The target is an antibiotic biosynthesis monooxygenase from Alphaproteobacteria. Its binding site spans helices, strands and the loops between them, forming a largely nonpolar surface with several charged side chains in and around it.

Target sequence: MTLGIVATLKVKPGKEAEFEAVFRDLQAQVKAHEPGALQYEVFKSKANASTYVVMEQYKSEADLAAHRTTPHMAAAGPKLGAVLDGRPGIELLDKL

The binder is a 94-residue minibinder that meets this site with its first and third helices.

Starting design: SIEEIELQEAKDDLRGFIDFILFFVREDLLDILRRGGKASPELVERVMNLISDVEKEASEAVSNMKSASEIDEKDKLIVSLVQEVFERAEKMMQ

This is the structural model for those sequences.
Amino acid sequence: MTLGIVATLKVKPGKEAEFEAVFRDLQAQVKAHEPGALQYEVFKSKANASTYVVMEQYKSEADLAAHRTTPHMAAAGPKLGAVLDGRPGIELLDKL
Amino acid sequence: SIEEIELQEAKDDLRGFIDFILFFVREDLLDILRRGGKASPELVERVMNLISDVEKEASEAVSNMKSASEIDEKDKLIVSLVQEVFERAEKMMQ
Repeated sequence: MTLGIVATLKVKPGKEAEFEAVFRDLQAQVKAHEPGALQYEVFKSKANASTYVVMEQYKSEADLAAHRTTPHMAAAGPKLGAVLDGRPGIELLDKL
Repeated sequence: SIEEIELQEAKDDLRGFIDFILFFVREDLLDILRRGGKASPELVERVMNLISDVEKEASEAVSNMKSASEIDEKDKLIVSLVQEVFERAEKMMQ
């Protein structure tokens, strides 16, 4: 069953360019190396300052778990830790 | 000193990563348990305790760092612990 995720990430004020660079690379790596990630796209919120939304779909639970442990997630990890501000939001979705 | 500042920044970056990745791992596993109809209170508690144990282990390893040069090693440790969480949680659900 296809799993859907909408994640909301807040970024420390002034760190937006750094976050965007990290996530552009991460988005490209997911598309290149995770065939089980059917969608992985980052969007900047128009309404909320320094706020980004990631829209994600995975073929299976195994593909979601694999996403969390990829080399490109590891490479992004400390960089994300440096720029993220507080707890992410998450909404988990069933695809119709 | 510069070395002390760099060490503290590396620790802060890794703590941020731990918080980020384990938040999503927790939500992923809770959703998987609930969607599958497999979630008993006991199984949910075991999975949450596993995540808490891994969070403690990862946090202690970061706190014990002596140099910013350890950041890549600790980053790899964090990811390996996340992998262990998924593997062990899968076995618990079988």

Every structure and every effect on binding described here is a computational prediction, with no experimental measurement behind it.

## Round 1: Asp28Tyr

Asp28, in the binder's first helix, lies against target Leu64 and forms a salt bridge with target Arg68. Replacing it with tyrosine brings a large predicted loss, and the starting design stays in place.

The variant cannot be placed reliably on the target, so its contacts are unknown. Tyrosine removes the charge that pairs with the arginine and adds a bulky ring, and either change could be responsible.

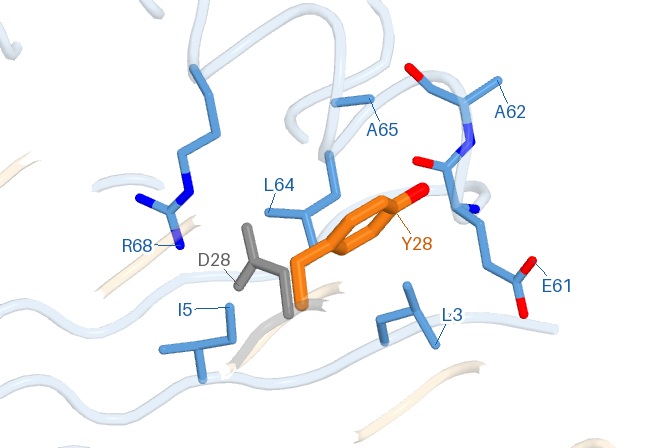
Asp28Tyr, laid onto the earlier design's pose near target Leu64 and Arg68, with the old side chain gray, the new one orange and target residues blue. Here and below, any dashes link polar atoms that lie close in one sampled model; the text follows the consensus of the predictions, so the two can differ.

## Round 2: Phe23Tyr

Binder Phe23, also in the first helix, rests on target Arg87, Pro88 and Ile90. Tyrosine adds just a hydroxyl to its ring. Computed binding goes down sharply, and the substitution is dropped.

The new ring keeps the same neighbors, but binder Phe24 loses target Leu9, and binder Arg35 loses a hydrogen bond to the backbone of target Leu93. Making room for a hydroxyl at the tip of a rigid ring may shift the helix, although these changes do not fully explain so large a loss.

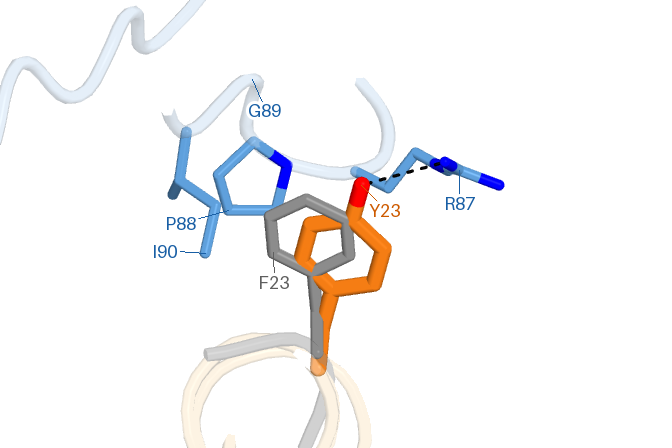
Phe23Tyr beside target Arg87, Pro88, Gly89 and Ile90.

## Round 3: Asp13Ala

Earlier in the first helix, binder Asp13 touches target Pro78 and Ala82. Changing it to alanine gives a large predicted gain, and this variant becomes the best design so far.

Ala13 touches the same residues. Binder Leu14 now reaches target Pro78 and binder Phe20 reaches target Leu9, while binder Arg35 and Asp75 give up some contact. The likely reason for the gain is that a carboxylate pressed against proline and alanine sheds water without finding a polar partner. A methyl group covers the patch without that cost.

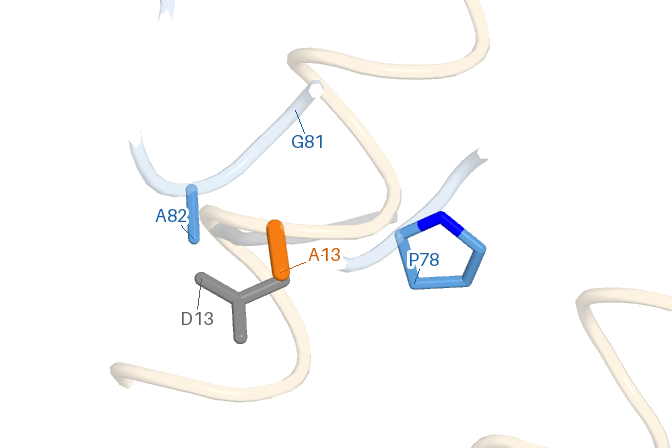
Asp13Ala with target Pro78, Gly81 and Ala82.

## Round 4: Gly36Arg

Gly36, at the far end of the binder's first helix, has no lasting contact with the target. With arginine here, computed binding goes up, and the substitution is carried forward along with Ala13.

Arg36 forms a salt bridge with target Glu61, and binder Arg35 regains its contact with target Leu3. The long, positive side chain probably helps by reaching an acidic group that glycine cannot. Arginine also favors a helix more than glycine does.

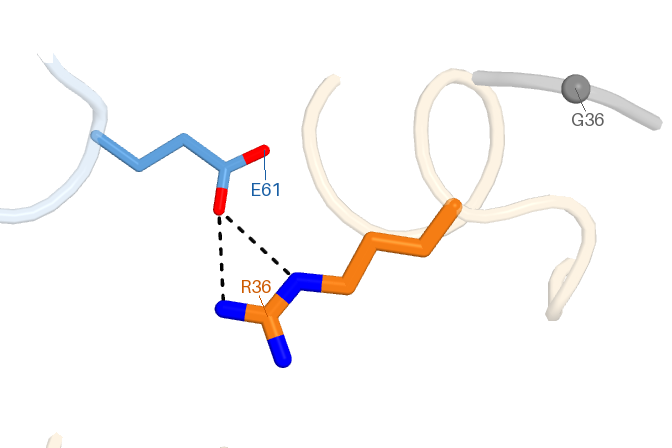
Gly36Arg and target Glu61, with the old binder laid onto the new pose.

## Round 5: Asp75Ala

In the third helix, binder Asp75 sits against target Ala74 and Pro78. Substituting alanine yields a predicted gain, so the best design so far now carries Ala13, Arg36 and Ala75.

The alanine keeps both neighbors. Binder Phe17 adds target Met73 and Ala74, and binder Phe20 trades target Leu9 for Gly77. As in round 3, an acid has left the nonpolar surface around target Pro78, which plausibly makes that surface easier to bury and lets the nearby rings settle.

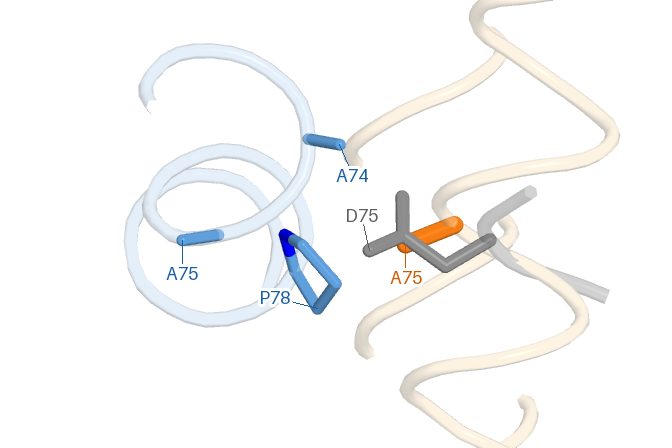
Binder Asp75Ala facing the target's Ala74, Ala75 and Pro78.

## Round 6: Phe86Ser

Binder Phe86, farther along the third helix, lies over target Ala65 and Arg68. It is exchanged for the small, polar serine. Computed binding hardly moves, and the best design so far keeps its phenylalanine.

Ser86 makes no persistent target contact. Binder Val25 now meets target Arg68, while binder Ala75 loses target Ala74. Either the ring contributes little or the valine makes up for its absence.

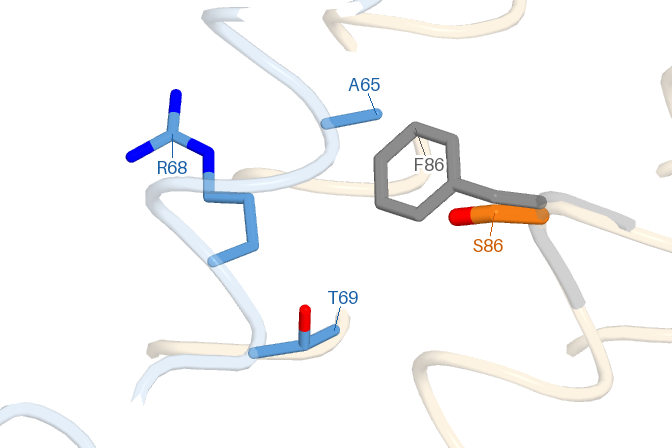
Phe86Ser near target Ala65, Arg68 and Thr69.

## Round 7: Gly16Thr

Gly16, in the binder's first helix, only grazes target Gly81. Threonine gives the position a branched side chain. The result is neither a predicted gain nor a loss, and glycine stays.

Thr16 does rest against target Gly81, and binder Asp19 gains a salt bridge with target Arg87. However, binder Phe17 loses target Met73 and Ala74, and binder Phe20 loses target Gly77. The added and lost contacts may simply cancel.

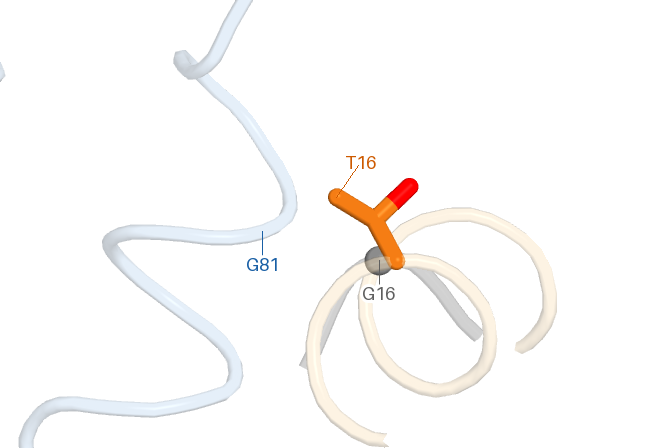
Gly16Thr opposite target Gly81.

## Round 8: Ile21Arg

Binder Ile21, midway along the first helix, contacts target Arg68 and Met73. Putting arginine in its place causes a large predicted loss, and the variant is set aside.

Arg21 still touches target Arg68, bringing like charges close together, and no longer touches Met73. Binder Phe17 also loses target Met73, and both it and binder Ala75 lose target Ala74. Repulsion is the likeliest cause, compounded by disturbed nonpolar packing.

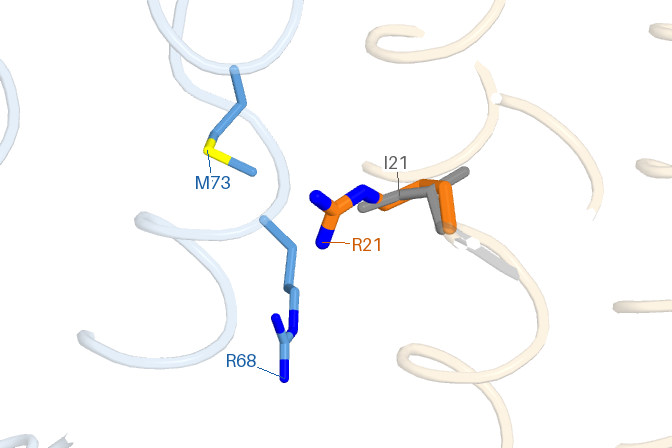
Ile21Arg beside target Arg68 and Met73.

## Round 9: Val82Leu

Val82, in the binder's third helix, touches target Thr69. Leucine makes the side chain one carbon larger. Computed binding stays about level, so valine is retained.

Despite its length, Leu82 only brushes target Arg68 and Thr69. Binder Val25 replaces Ile21 against target Arg68, binder Phe86 gains target Thr69, and binder Phe17 loses target Ala74. The extra bulk appears to redistribute contacts without improving the fit.

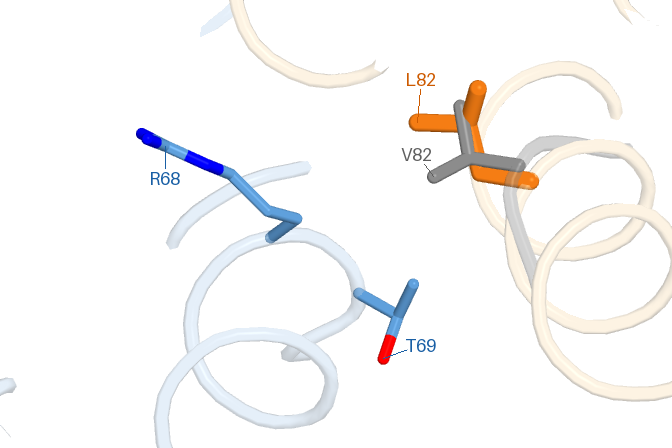
Val82Leu with target Arg68 and Thr69.

## Round 10: Ile21Leu

Binder Ile21, which lies against target Arg68 and Met73, is now replaced by its isomer leucine. Predicted binding is essentially unchanged, and isoleucine remains.

Leu21 keeps target Arg68 but not Met73, and the other contacts hold. Since arginine at this position also lost the methionine, the comparison suggests that its charge, more than that missing contact, caused the loss in round 8.

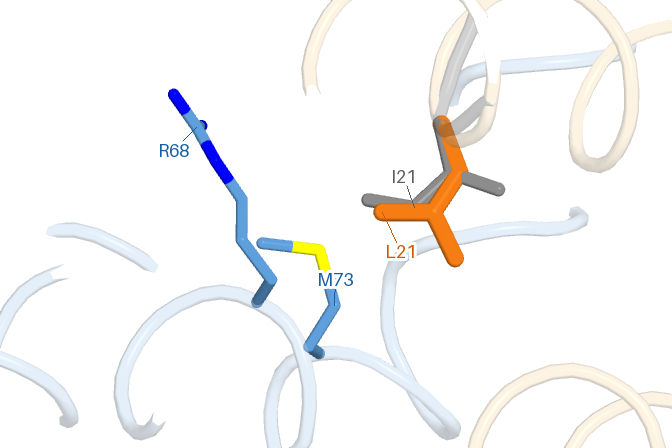
Ile21Leu next to target Arg68 and Met73.

## Round 11: Leu14Gly

Binder Leu14, in the first helix, leans on target Pro78. Glycine removes its side chain altogether. There is no clear predicted gain or loss, and the substitution is not kept.

Gly14 has no stable target contact, and binder Phe20 exchanges target Gly77 and Gly81 for Leu9. The leucine may be dispensable because binder Ala13, Phe17, Ile71 and Ala75 still surround the proline.

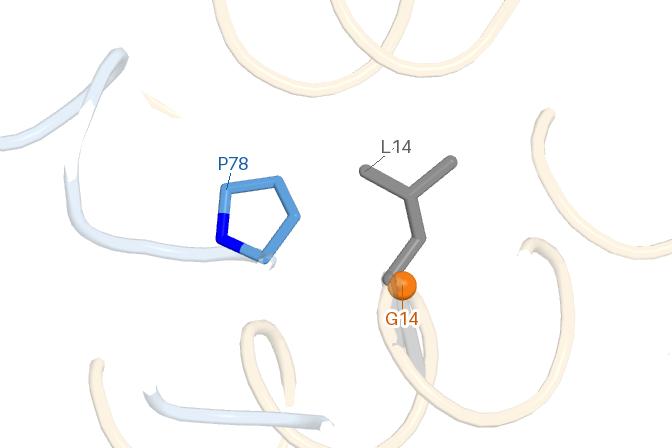
Leu14Gly near target Pro78.

## Round 12: Arg35Val

Near the end of the first helix, binder Arg35 touches target Leu3 and forms salt bridges with target Glu61 and Asp94. Its replacement, valine, is short and uncharged. Computed binding holds steady, leaving the best design so far as it is.

Val35 makes only glancing contact with target Glu61. The lost salt bridges may be worth little because water competes for such charges, and because binder Arg36 still pairs with the glutamate.

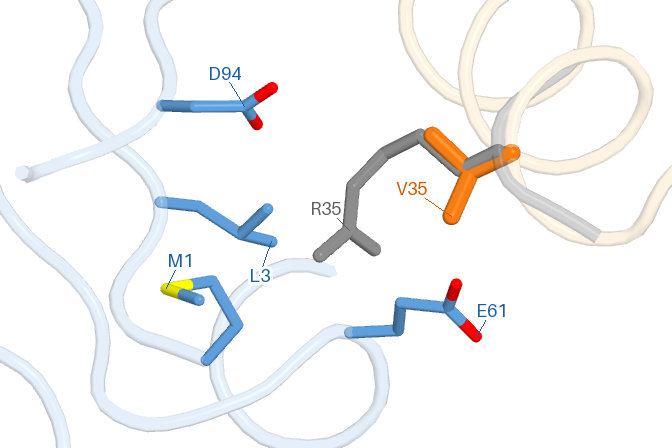
Arg35Val among target Met1, Leu3, Glu61 and Asp94.

## Round 13: Gln83Val

Binder Gln83, in the third helix, contacts target Thr69. A change to valine leaves predicted binding about where it was and is not carried forward.

Val83 touches the same threonine, while binder Ala75 loses target Ala74. The contact at position 83 seems to need neither the length of glutamine nor its amide.

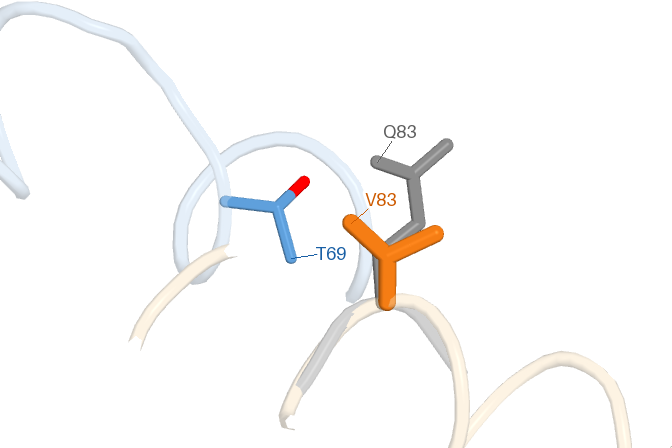
Gln83Val beside target Thr69.

## Round 14: Phe17Ala

Phe17, in the binder's first helix, spreads across target Met73, Ala74, Gly77 and Pro78. Alanine cuts it back to a methyl group. Computed binding goes down, and phenylalanine is kept.

Ala17 reaches only target Gly77 and Pro78. Binder Ile21 also loses target Arg68 and Met73, and binder Ala75 loses target Ala74. The small alanine and glycine of this target helix probably leave a hollow that a ring fills well, and emptying it seems to loosen the neighboring contacts.

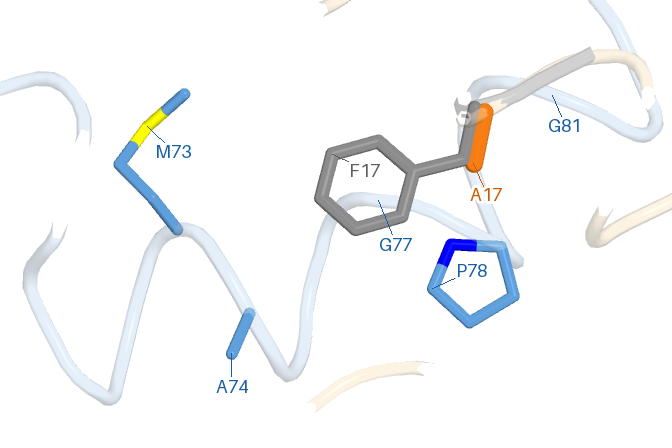
Phe17Ala facing target Met73, Ala74, Gly77 and Pro78.

## Round 15: Phe24Leu

Binder Phe24, in the first helix, reaches target Ala7, Arg68, Pro88 and Ile90. Leucine is smaller but still hydrophobic. The variant shows no appreciable change in computed binding and is not adopted.

Leu24 retains target Arg68 and Pro88 only, and binder Phe17 loses target Met73 and Ala74. Meanwhile, binder Asp19 settles against target Arg87 in a salt bridge, which may offset the reduced packing.

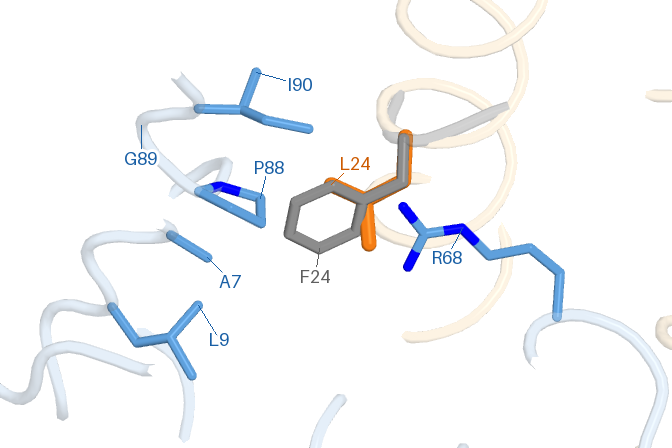
Phe24Leu with target Ala7, Leu9, Arg68, Pro88 and Ile90.

## Round 16: Arg35Leu

Leucine now replaces binder Arg35, the neighbor of target Leu3 and salt-bridge partner of target Glu61 and Asp94. Predicted binding is much the same, and arginine stays.

Leu35 preserves the contact with target Leu3, and binder Arg34 takes over the pairing with target Asp94. Binder Phe17 and Ala75 both lose target Ala74. Together with round 12, this suggests that position 35 does not require a charge.

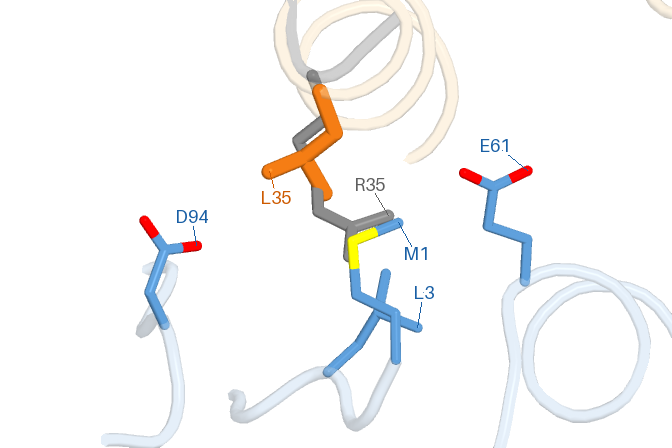
Arg35Leu near target Met1, Leu3, Glu61 and Asp94.

## Round 17: Phe23Gln

Binder Phe23, resting on target Arg87, Pro88 and Ile90, is changed to the flexible, polar glutamine. Computed binding neither rises nor falls appreciably, so the ring is retained.

Gln23 touches the same residues. Binder Phe20 swaps target Gly77 and Gly81 for Leu9, binder Arg35 gains target Met1, and binder Ala75 loses target Ala74. Polarity alone is therefore unlikely to explain the loss with tyrosine, whose length and rigidity are better suspects, though it was tested in an earlier design.

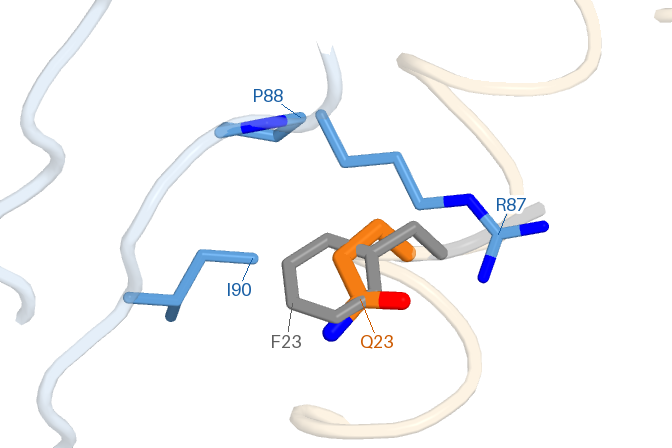
Phe23Gln against target Arg87, Pro88 and Ile90.

## Round 18: Phe23Leu

Binder Phe23 next becomes leucine, presenting an aliphatic side chain where the ring met target Arg87, Pro88 and Ile90. No predicted gain or loss emerges, and the best design so far stands.

Leu23 keeps target Arg87 and Ile90 but gives up Pro88. Like glutamine, it suggests that a medium-sized side chain covers this surface adequately.

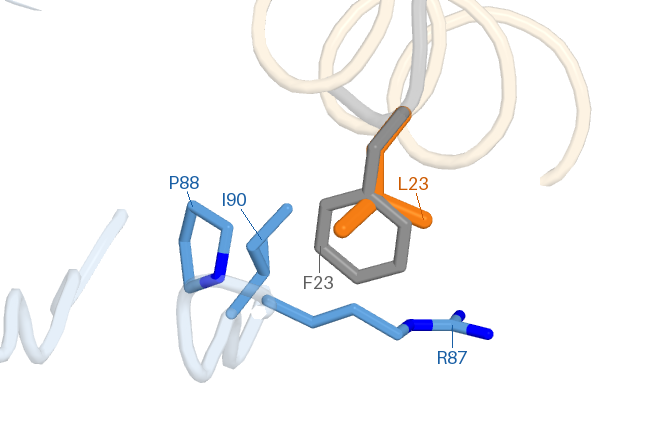
Phe23Leu alongside target Arg87, Pro88 and Ile90.

## Round 19: Asp31Val

Binder Asp31, in the first helix, lies against target Leu92. Valine offers a nonpolar side chain of similar size. Computed binding remains about the same, and the substitution is left out.

Val31 keeps the leucine contact, while binder Ala75 loses target Ala74. Removing an acid beside a nonpolar residue thus does not always help. This aspartate may remain more exposed to water than those at binder positions 13 and 75, but the contacts do not settle the question.

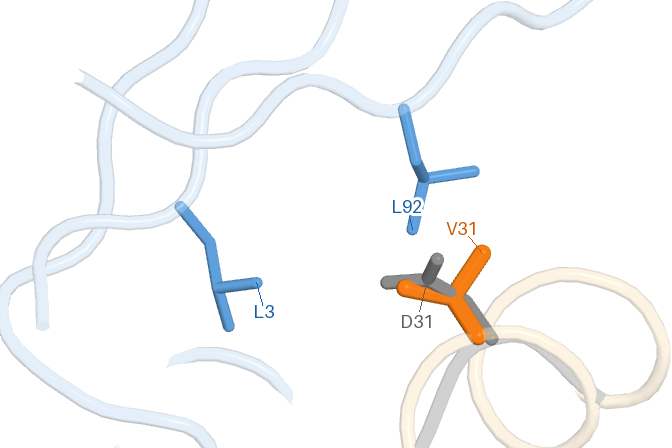
Asp31Val with target Leu3 and Leu92.

## The best design and what the target favors

The best design overall is the variant from round 5, which combines Asp13Ala, Gly36Arg and Asp75Ala. It shows a large predicted gain over the start, and its interface is modelled with confidence.

Final sequence: SIEEIELQEAKDALRGFIDFILFFVREDLLDILRRRGKASPELVERVMNLISDVEKEASEAVSNMKSASEIDEKAKLIVSLVQEVFERAEKMMQ

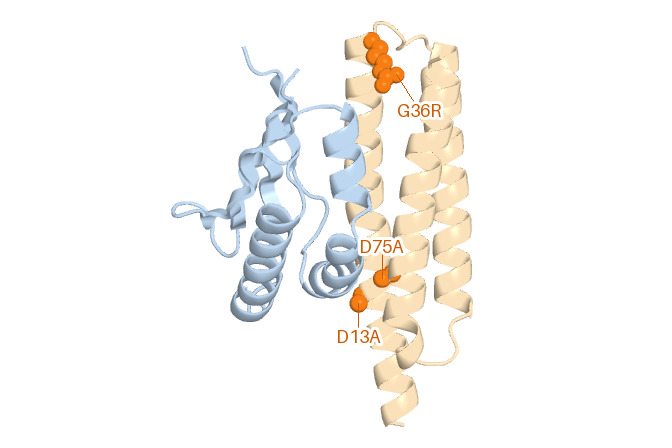
The whole final complex, with the target pale blue, the binder pale orange and the side chains that differ from the start as orange spheres.

The predictions favor a first helix that lays a hydrophobic face across the site, built from binder Phe17, Phe20, Ile21 and Phe24. Position 17 does better with a large ring than with alanine, position 21 accepts isoleucine or leucine, and position 24 tolerates leucine. Phe20 is broadly engaged but was never varied. Around target Pro78, binder positions 13 and 75 favor small, nonpolar alanine over aspartate.

Charge is favored where it has a complementary partner: arginine at binder position 36 for target Glu61, and probably aspartate at binder position 28 for target Arg68. Binder positions 14, 16, 31, 35, 82, 83 and 86 tolerate the substitutions tried, each taken singly, and position 23 accepts phenylalanine, glutamine or leucine. The choices to avoid, by these predictions, are acids against the target's Pro78 patch, a positive charge at binder position 21 beside target Arg68, removal of the ring at binder position 17, and tyrosine at binder position 23 or 28.